# Antibody swaps against SKP1-like protein 1B

The binder covers a mixed surface on SKP1-like protein 1B from Cryptomeria japonica: helices bearing aromatic and acidic side chains, neighboring strands with exposed backbone, and polar loops. It is a 238-residue antibody Fv, numbered sequentially along VH and VL. However plausible, all structures and binding effects described here are computed, not measured.

Target sequence: MAEERNVILLSSDNEQFHVEFEEALQMKYVKNVIKLQGDDKKFIKDSDSDRVLTVTNVSSSIFKKVIEYIRYHLEANKSNKPKEEVKNWDTQFVNVNEQILVNLLMAADFLDVSNLLDLLCQTVADKIKDLSPEQIRERFNIKNDFTPEEEDQIRREIQWAFD

Starting design: VH: QVQLVQSGGEVKKPGASVKVSCKASGYNVQYLNISWVRQAPGQGLEWMGWIIPYKGQTNYEQKFQGRVTMTTDTSTGTAYMELRSLTSDDTAVYYCARMYWLLVIPRSSEGEDVWGQGTTVTVSS VL: DIQLTQSPDSLAVSLGERATINCKSSQSLDVLNNKLQALAWYQQKPGQPPKLLIYWGSTRASGVPDRFSGSGSGTDFTLTISSLQAEDVAVYYCQQSYNNTITFGGGTKVDIK

Computed backbone of the complex, before any changes:
């Protein structure tokens, strides 16, 4: 039986998130950083049982949604929820405005949450399949305050729609 | 032991570009921030930005946005910083640094940075 | 943008005496319910890259002598060298990492009196 430890994740705006170790491992970025840290076997000096990681480029508002997805899917898998119920939950989860959807996509890609990334890519694909290039640009570019790097990341994640 | 080895010094004309390399040895830096910091003669330290080689995520200081490009070649373990449209104000020593403590909060005796030796870039007409 | 102001710009201290360097941030650097501070201290000697002394407010980096200590919270921070040694002659920088960016203070030059 593995030792139960929480992982403390610090968002880009310095909000802390206490997640269970099993939840942290659903983010492959975090899993790999924890694996790297394992060679050092170190934690915060005074409170030591928990690991603290900074999660660059993910704001607290978006990170909260990523954790919500992870928690739901871990519980759904453990309780063998019907496939249709899980699909309905996913549909409601991605029923958000385009700015939030793009921010989630970027976060899911960075954190490497494969199932969430697949869901978000499909959701974007469905939204843009009948739009012209100008309509896509208006819906996703005009409303966004993304840096050039963030725009490049988005383009790579949905490049099938633009190529 | 991890080392960061930078490319050699360069002399450039105003308007040119410079690309400085930073090769990590002894450790996989794929998931760690690599910062670029410069220091003009007789001046303090100036952070330019960082890159996480994993997926090429970058964050540039506002002053350099649009003039700087940071990249990595994961097959060689090398990070690059390219600064375009050089002026004499860009004359400086350019450092790459792995600030390990920023990503993971280790216990006291394991907190350390690794800095490259510095690359002198001189911009003169 | 978070600005860091160091004081003094330079100071001279007799061997074995206490050196005190201040760093003031334009906004609070407290994190993790004020348990840590997104502030570090660096030492730089001529012709060398900076060397990490203190990180997360008060944690000494590997191999740093006990005479170096960091303290403070909120916006006010102090690096203390309890008994100045000849090898401590250098420029000292504070650094913030609070908002996913890095800012350095202007530096404080420490000399032997």

Each round applies one or more swaps to the baseline, the best design so far.

## Round 1: VH Q57N/P106D and VL N33D

What comes of shortening one amide and adding two acids? The variant outperforms the start in silico by a wide margin, and all three swaps enter the baseline.

In CDR-H2, VH Asn57 rests against target Phe110 as glutamine did. In CDR-L1, VL Asp33 keeps the hydrogen bond to target Gln16. In CDR-H3, VH Asp106 grazes target Gln37, where proline had no steady partner. Elsewhere, VH Asn28 gains contact with target Leu36, and VH Asn33 bonds to target Thr56. No single swap can be credited.

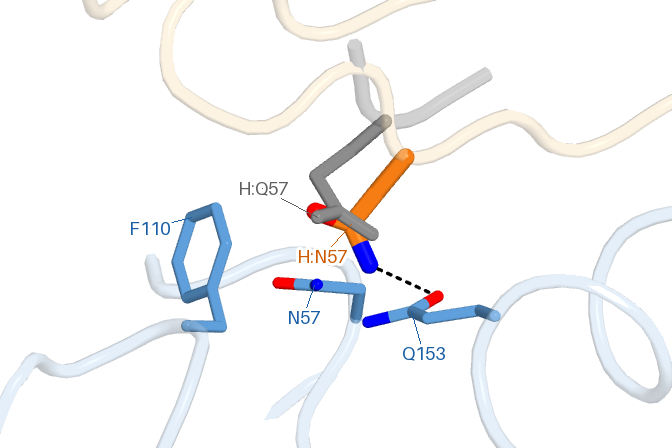
VH Q57N near target Asn57, Phe110 and Gln153, with the old side chain gray, the new one orange and target residues blue. The close-ups each come from a single predicted structure, whose polar contacts are dashed; a bond that most other predictions lack is treated as absent in the text.

## Round 2: VH I52L/Y54L and VL L32S

How do two leucines in CDR-H2 and a serine in CDR-L1 fare? They are expected to hurt greatly, and the baseline stays.

No reliable binding pose emerges. In the baseline, VH Ile52 lies against target Phe110, VH Tyr54 contacts target Tyr29 and Phe110 while hydrogen-bonding to Asp112, and VL Leu32 touches target Gln16. Leucine lacks tyrosine's ring and hydroxyl, a possible cause that the other swaps obscure.

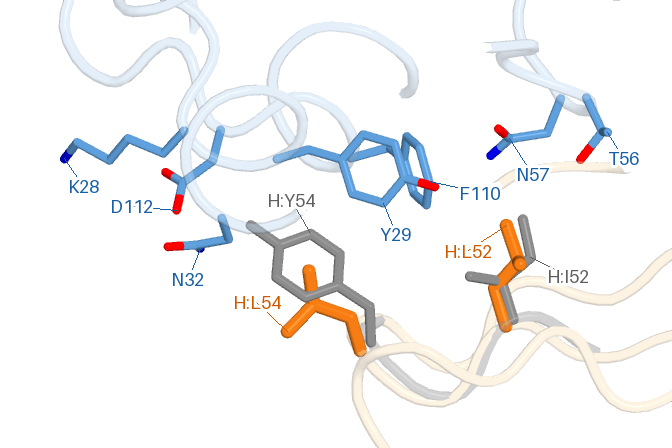
VH I52L/Y54L laid onto the earlier pose, near target Tyr29, Phe110 and Asp112.

## Round 3: VH R107G

What happens when this CDR-H3 arginine becomes glycine? The design underperforms in silico and is set aside.

Arginine has no steady target contact in the baseline, and glycine only brushes target Gln37. Yet the binder shifts, losing the VH Asn28 contact with target Leu36 and the VH Asn33 bond to target Thr56. Glycine's flexibility may unsettle the loop.

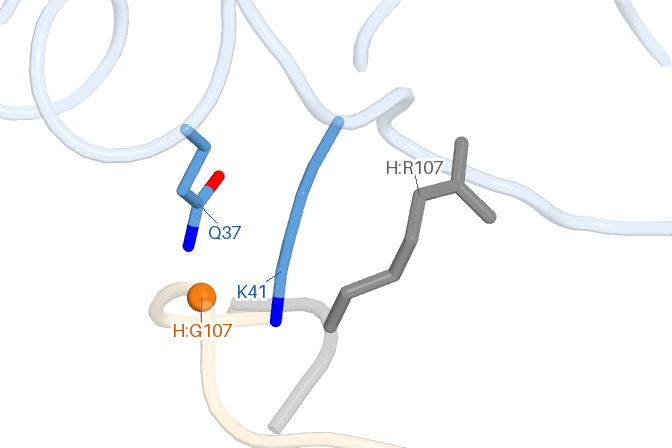
VH R107G near target Gln37 and Lys41, with the old binder laid onto the new pose.

## Round 4: VH I52L/I105G/D106L

What if leucine at 52 accompanies two CDR-H3 swaps? A large loss is predicted, leaving the baseline unchanged.

The variant finds no dependable pose. Baseline VH Ile52 contacts target Phe110, while VH Ile105 and Asp106 only skim target Gln37. Those light contacts explain little, though adding glycine and removing a charge could reshape the loop.

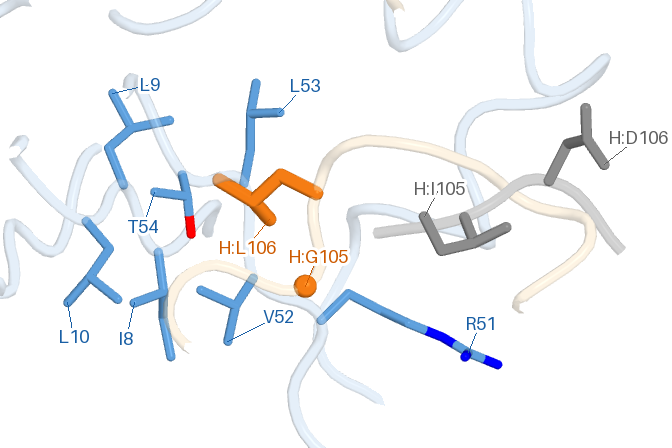
VH I105G/D106L laid onto the earlier pose, near target Arg51, Val52 and Thr54.

## Round 5: VH N28K

How does lysine do at this CDR-H1 position? It is expected to hurt, so asparagine stays.

Asparagine sits against target Leu36, which lysine hardly touches. VH Tyr54 gains packing on target Asp112, but it and VH Lys55 lose contact with target Phe110. A long, charged side chain may be a poor neighbor for the helix's leucine.

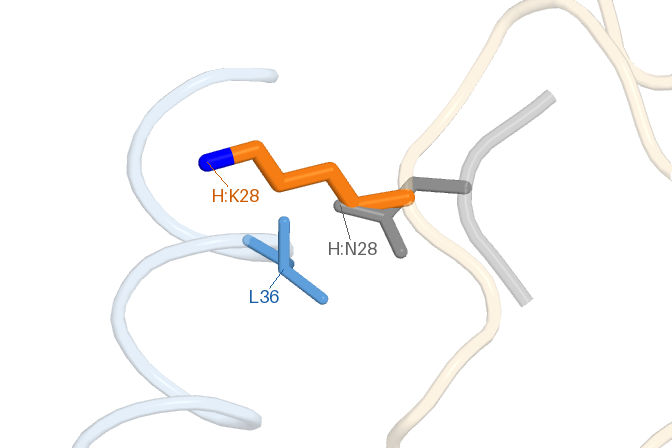
VH N28K beside target Leu36, with the old binder laid onto the new pose.

## Round 6: VH I105R

What does arginine do in place of this CDR-H3 isoleucine? It underperforms badly in silico and is dropped.

Isoleucine just grazes target Gln37, whereas arginine lies against target Phe43. However, the binder moves: VH Asn28 leaves target Leu36, VH Tyr31 leaves target Val33, and VL Asn100 leaves target Ser12. The new contact apparently cannot repay those losses.

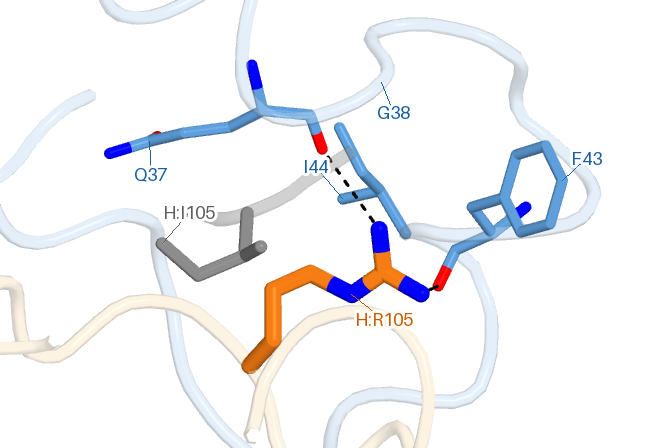
VH I105R near target Gln37 and Phe43, with the old binder laid onto the new pose.

## Round 7: VH Y31K/K55M and VL N100Y

What follows from changing CDR-H1, CDR-H2 and CDR-L3 together? The combination is expected to hurt severely and is not kept.

Its placement on the target is uncertain. Baseline VH Tyr31 covers target Tyr29, Asn32 and Val33, VH Lys55 forms a salt bridge with target Asp109, and VL Asn100 bonds to the backbone of target Thr56. Losing the ring, the charge or the compact amide could each matter.

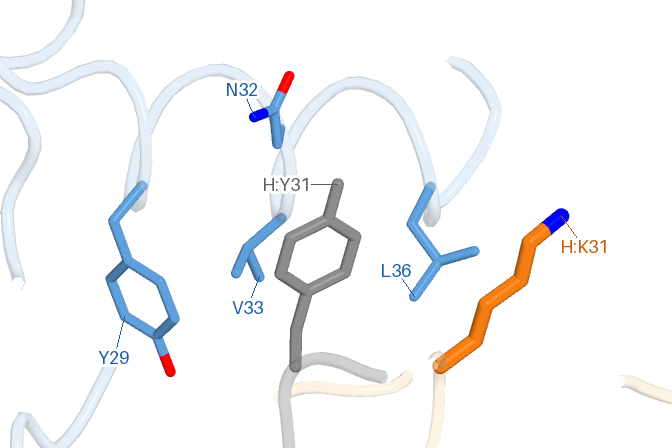
VH Y31K laid onto the earlier pose, near target Tyr29, Asn32, Val33 and Leu36.

## Round 8: VH N28F/Y31F/V104E

How do two CDR-H1 phenylalanines and a CDR-H3 glutamate compare? In silico they underperform by far, so the baseline holds.

No convincing pose results. Phenylalanine adds bulk where VH Asn28 meets target Leu36, and at 31 it keeps the ring but drops the hydroxyl. Glutamate puts charge where VH Val104 touches nonpolar target Val52. Any of these might be responsible.

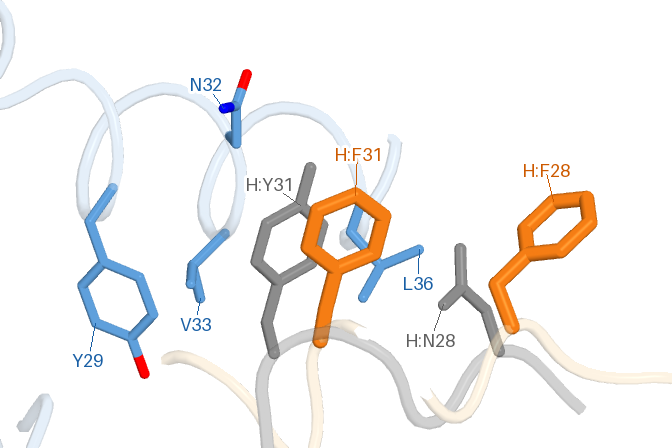
VH N28F/Y31F laid onto the earlier pose, near target Tyr29, Asn32, Val33 and Leu36.

## Round 9: VH K55F

What is the effect of an aromatic ring at this CDR-H2 position? It is expected to hurt a great deal, and lysine remains.

Lysine both pairs with target Asp109 and leans on target Phe110. Phenylalanine could offer only the nonpolar contact, and the variant has no trustworthy pose. This lone swap suggests that lysine's charge, slender shape or both matter.

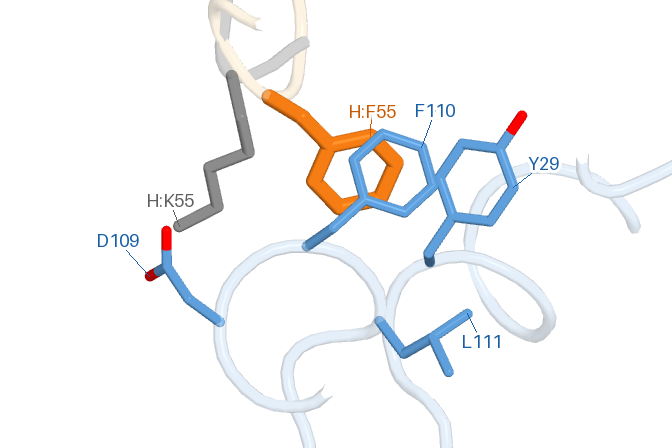
VH K55F laid onto the earlier pose, near target Tyr29, Asp109 and Phe110.

## Round 10: VH N33G/K55R/E110Q

What about arginine at 55, with swaps in CDR-H1 and CDR-H3? This set heavily underperforms in silico and is discarded.

The pose is unresolved. Glycine removes the side chain of VH Asn33, which bonds to target Thr56, while VH Glu110 has no steady contact to lose. Arginine could in principle still pair with target Asp109, but keeping that charge is not enough in this combination.

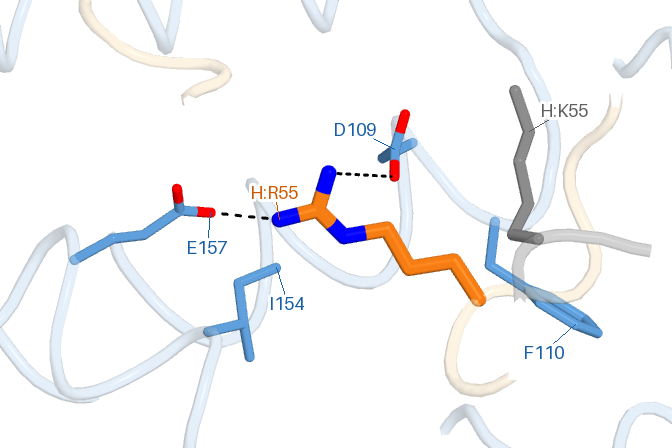
VH K55R near target Asp109, Phe110, Ile154 and Glu157.

## Round 11: VH W50Q

How does glutamine compare with this CDR-H2 tryptophan? The swap is expected to help and joins the baseline.

Tryptophan presses against target Thr56 and Asn57, while glutamine barely reaches Thr56. CDR-H1 trades contacts: VH Tyr27 now bonds to the backbone of target Leu36 and Gln37, and VH Tyr31 gains a backbone hydrogen bond with Gln37. Meanwhile, VH Tyr31 leaves target Tyr29 and VH Asn28 leaves Leu36. Less bulk against a polar loop may let the antibody settle differently.

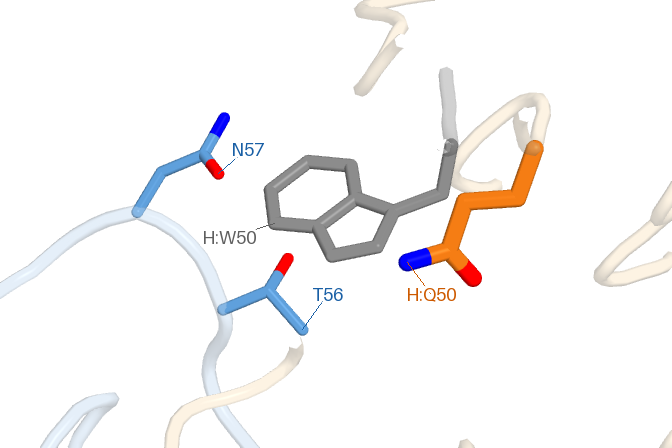
VH W50Q beside target Thr56 and Asn57.

## Round 12: VH N28K/I105R/S108D

How does the updated baseline take three charged swaps? The variant underperforms sharply in silico and is not adopted.

VH positions 28 and 108 have no steady contact before or after. VH Ile105 now pairs backbone to backbone with target Val52 and packs against Val52 and Thr54, whereas arginine only skims target Asp50, Arg51 and Val52. VH Glu110 also loses salt bridges to target Lys42 and Arg51. Disturbed strand pairing is a plausible contributor.

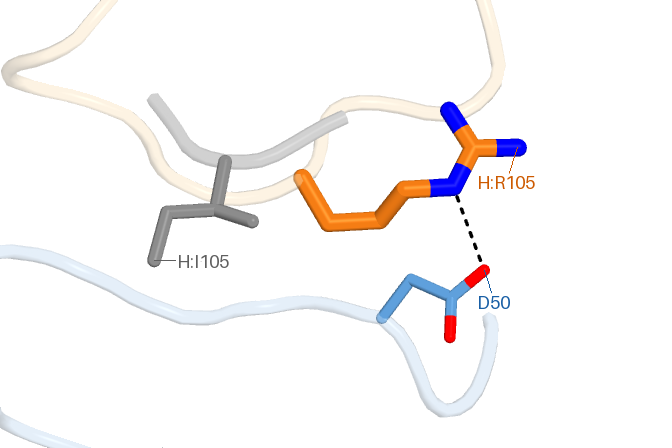
VH I105R near target Asp50, with the old binder laid onto the new pose.

## Round 13: VL Y98H

What does histidine bring to this CDR-L3 site? It is expected to hurt substantially, so tyrosine is retained.

Both rings contact target Asn14, and histidine even adds a hydrogen bond, so local contacts do not explain the result. Farther away, VH Tyr27 and Arg98 lose bonds to target Gln37, and VH Asn59 loses its bond to target Asn57. Tyrosine may help position the whole Fv.

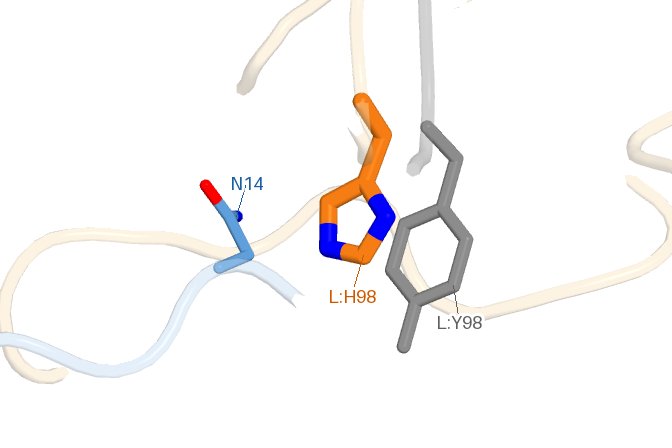
VL Y98H beside target Asn14.

## Round 14: VH L103V/I105R/S108D

What results from three swaps within CDR-H3? The design falls far below the baseline in silico and is left behind.

VH Leu103 packs against target Val33, Gln37 and Leu53 and pairs with the backbone of Thr54. The shorter valine only brushes target Gln37, Val52 and Leu53. Arginine at 105 pairs with target Asp50 instead of Val52, and position 108 stays out of contact. The loop seems to slip along the strand.

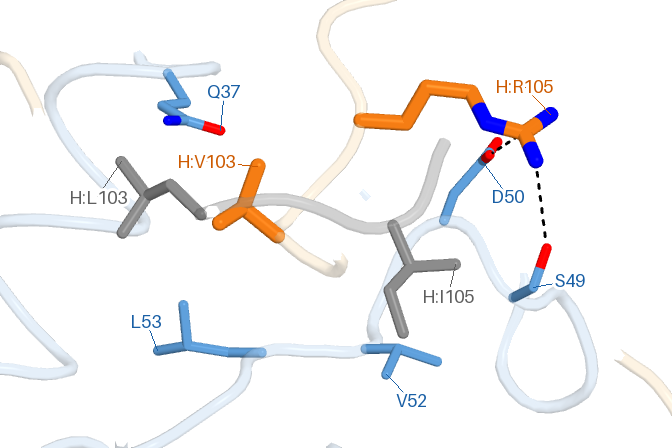
VH L103V/I105R near target Gln37, Asp50, Val52 and Leu53, with the old binder laid onto the new pose.

## Round 15: VH I52L/Y54N and VL D33E

How do leucine and asparagine in CDR-H2 fare with a longer CDR-L1 acid? They are expected to hurt markedly, and the baseline stands.

VH Leu52 keeps target Phe110 but loses Tyr29. VH Asn54 bonds to target Asn32 and Asp112, yet packs only against Tyr29, where tyrosine also covers Lys28, Asn32 and Asp112. VL Glu33 loses the bond to target Gln16. Reduced packing may contribute, though no swap is isolated.

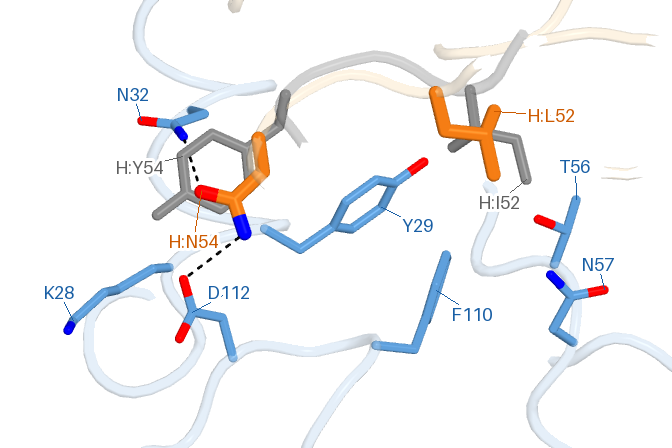
VH I52L/Y54N near target Lys28, Tyr29, Asn32, Phe110 and Asp112.

## What the target asks of a binder

The best design carries VH W50Q/Q57N/P106D and VL N33D. It far outperforms the start in silico, with a confidently predicted interface.

Final sequence: VH: QVQLVQSGGEVKKPGASVKVSCKASGYNVQYLNISWVRQAPGQGLEWMGQIIPYKGNTNYEQKFQGRVTMTTDTSTGTAYMELRSLTSDDTAVYYCARMYWLLVIDRSSEGEDVWGQGTTVTVSS VL: DIQLTQSPDSLAVSLGERATINCKSSQSLDVLDNKLQALAWYQQKPGQPPKLLIYWGSTRASGVPDRFSGSGSGTDFTLTISSLQAEDVAVYYCQQSYNNTITFGGGTKVDIK

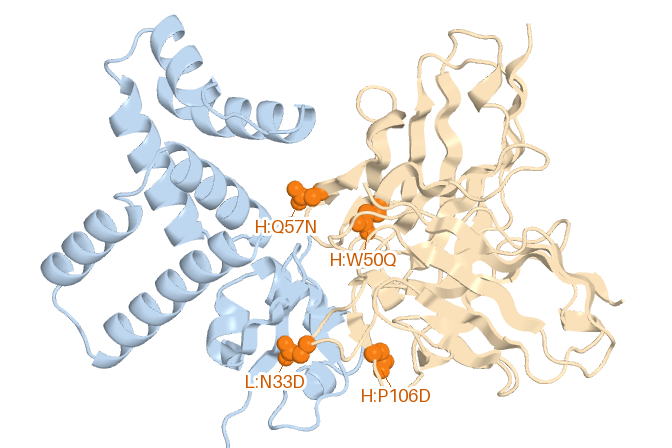
The final complex, with the target pale blue, the binder pale orange and changed side chains as orange spheres.

Around the target's helices, the predictions favor tyrosines at VH 27, 31 and 54, isoleucine at VH 52 against target Tyr29 and Phe110, and lysine at VH 55 facing target Asp109.

Along the target's Val52–Thr54 strand, they favor backbone pairing by nonpolar VH Leu103 and Ile105. Nearby acids, VH Asp106 and Glu110, meet target Arg51, with Glu110 also reaching Lys42. Glutamine is preferred to tryptophan at VH 50, while VL Tyr98 contacts target Asn14 and VL Asp33 bonds to target Gln16.

Single swaps argue against lysine at VH 28, phenylalanine at VH 55, arginine at VH 105, glycine at VH 107 and histidine at VL 98. Preferences drawn from combined swaps are less certain. Overall, the predictions favor preserving contacts across the whole surface over gaining one locally.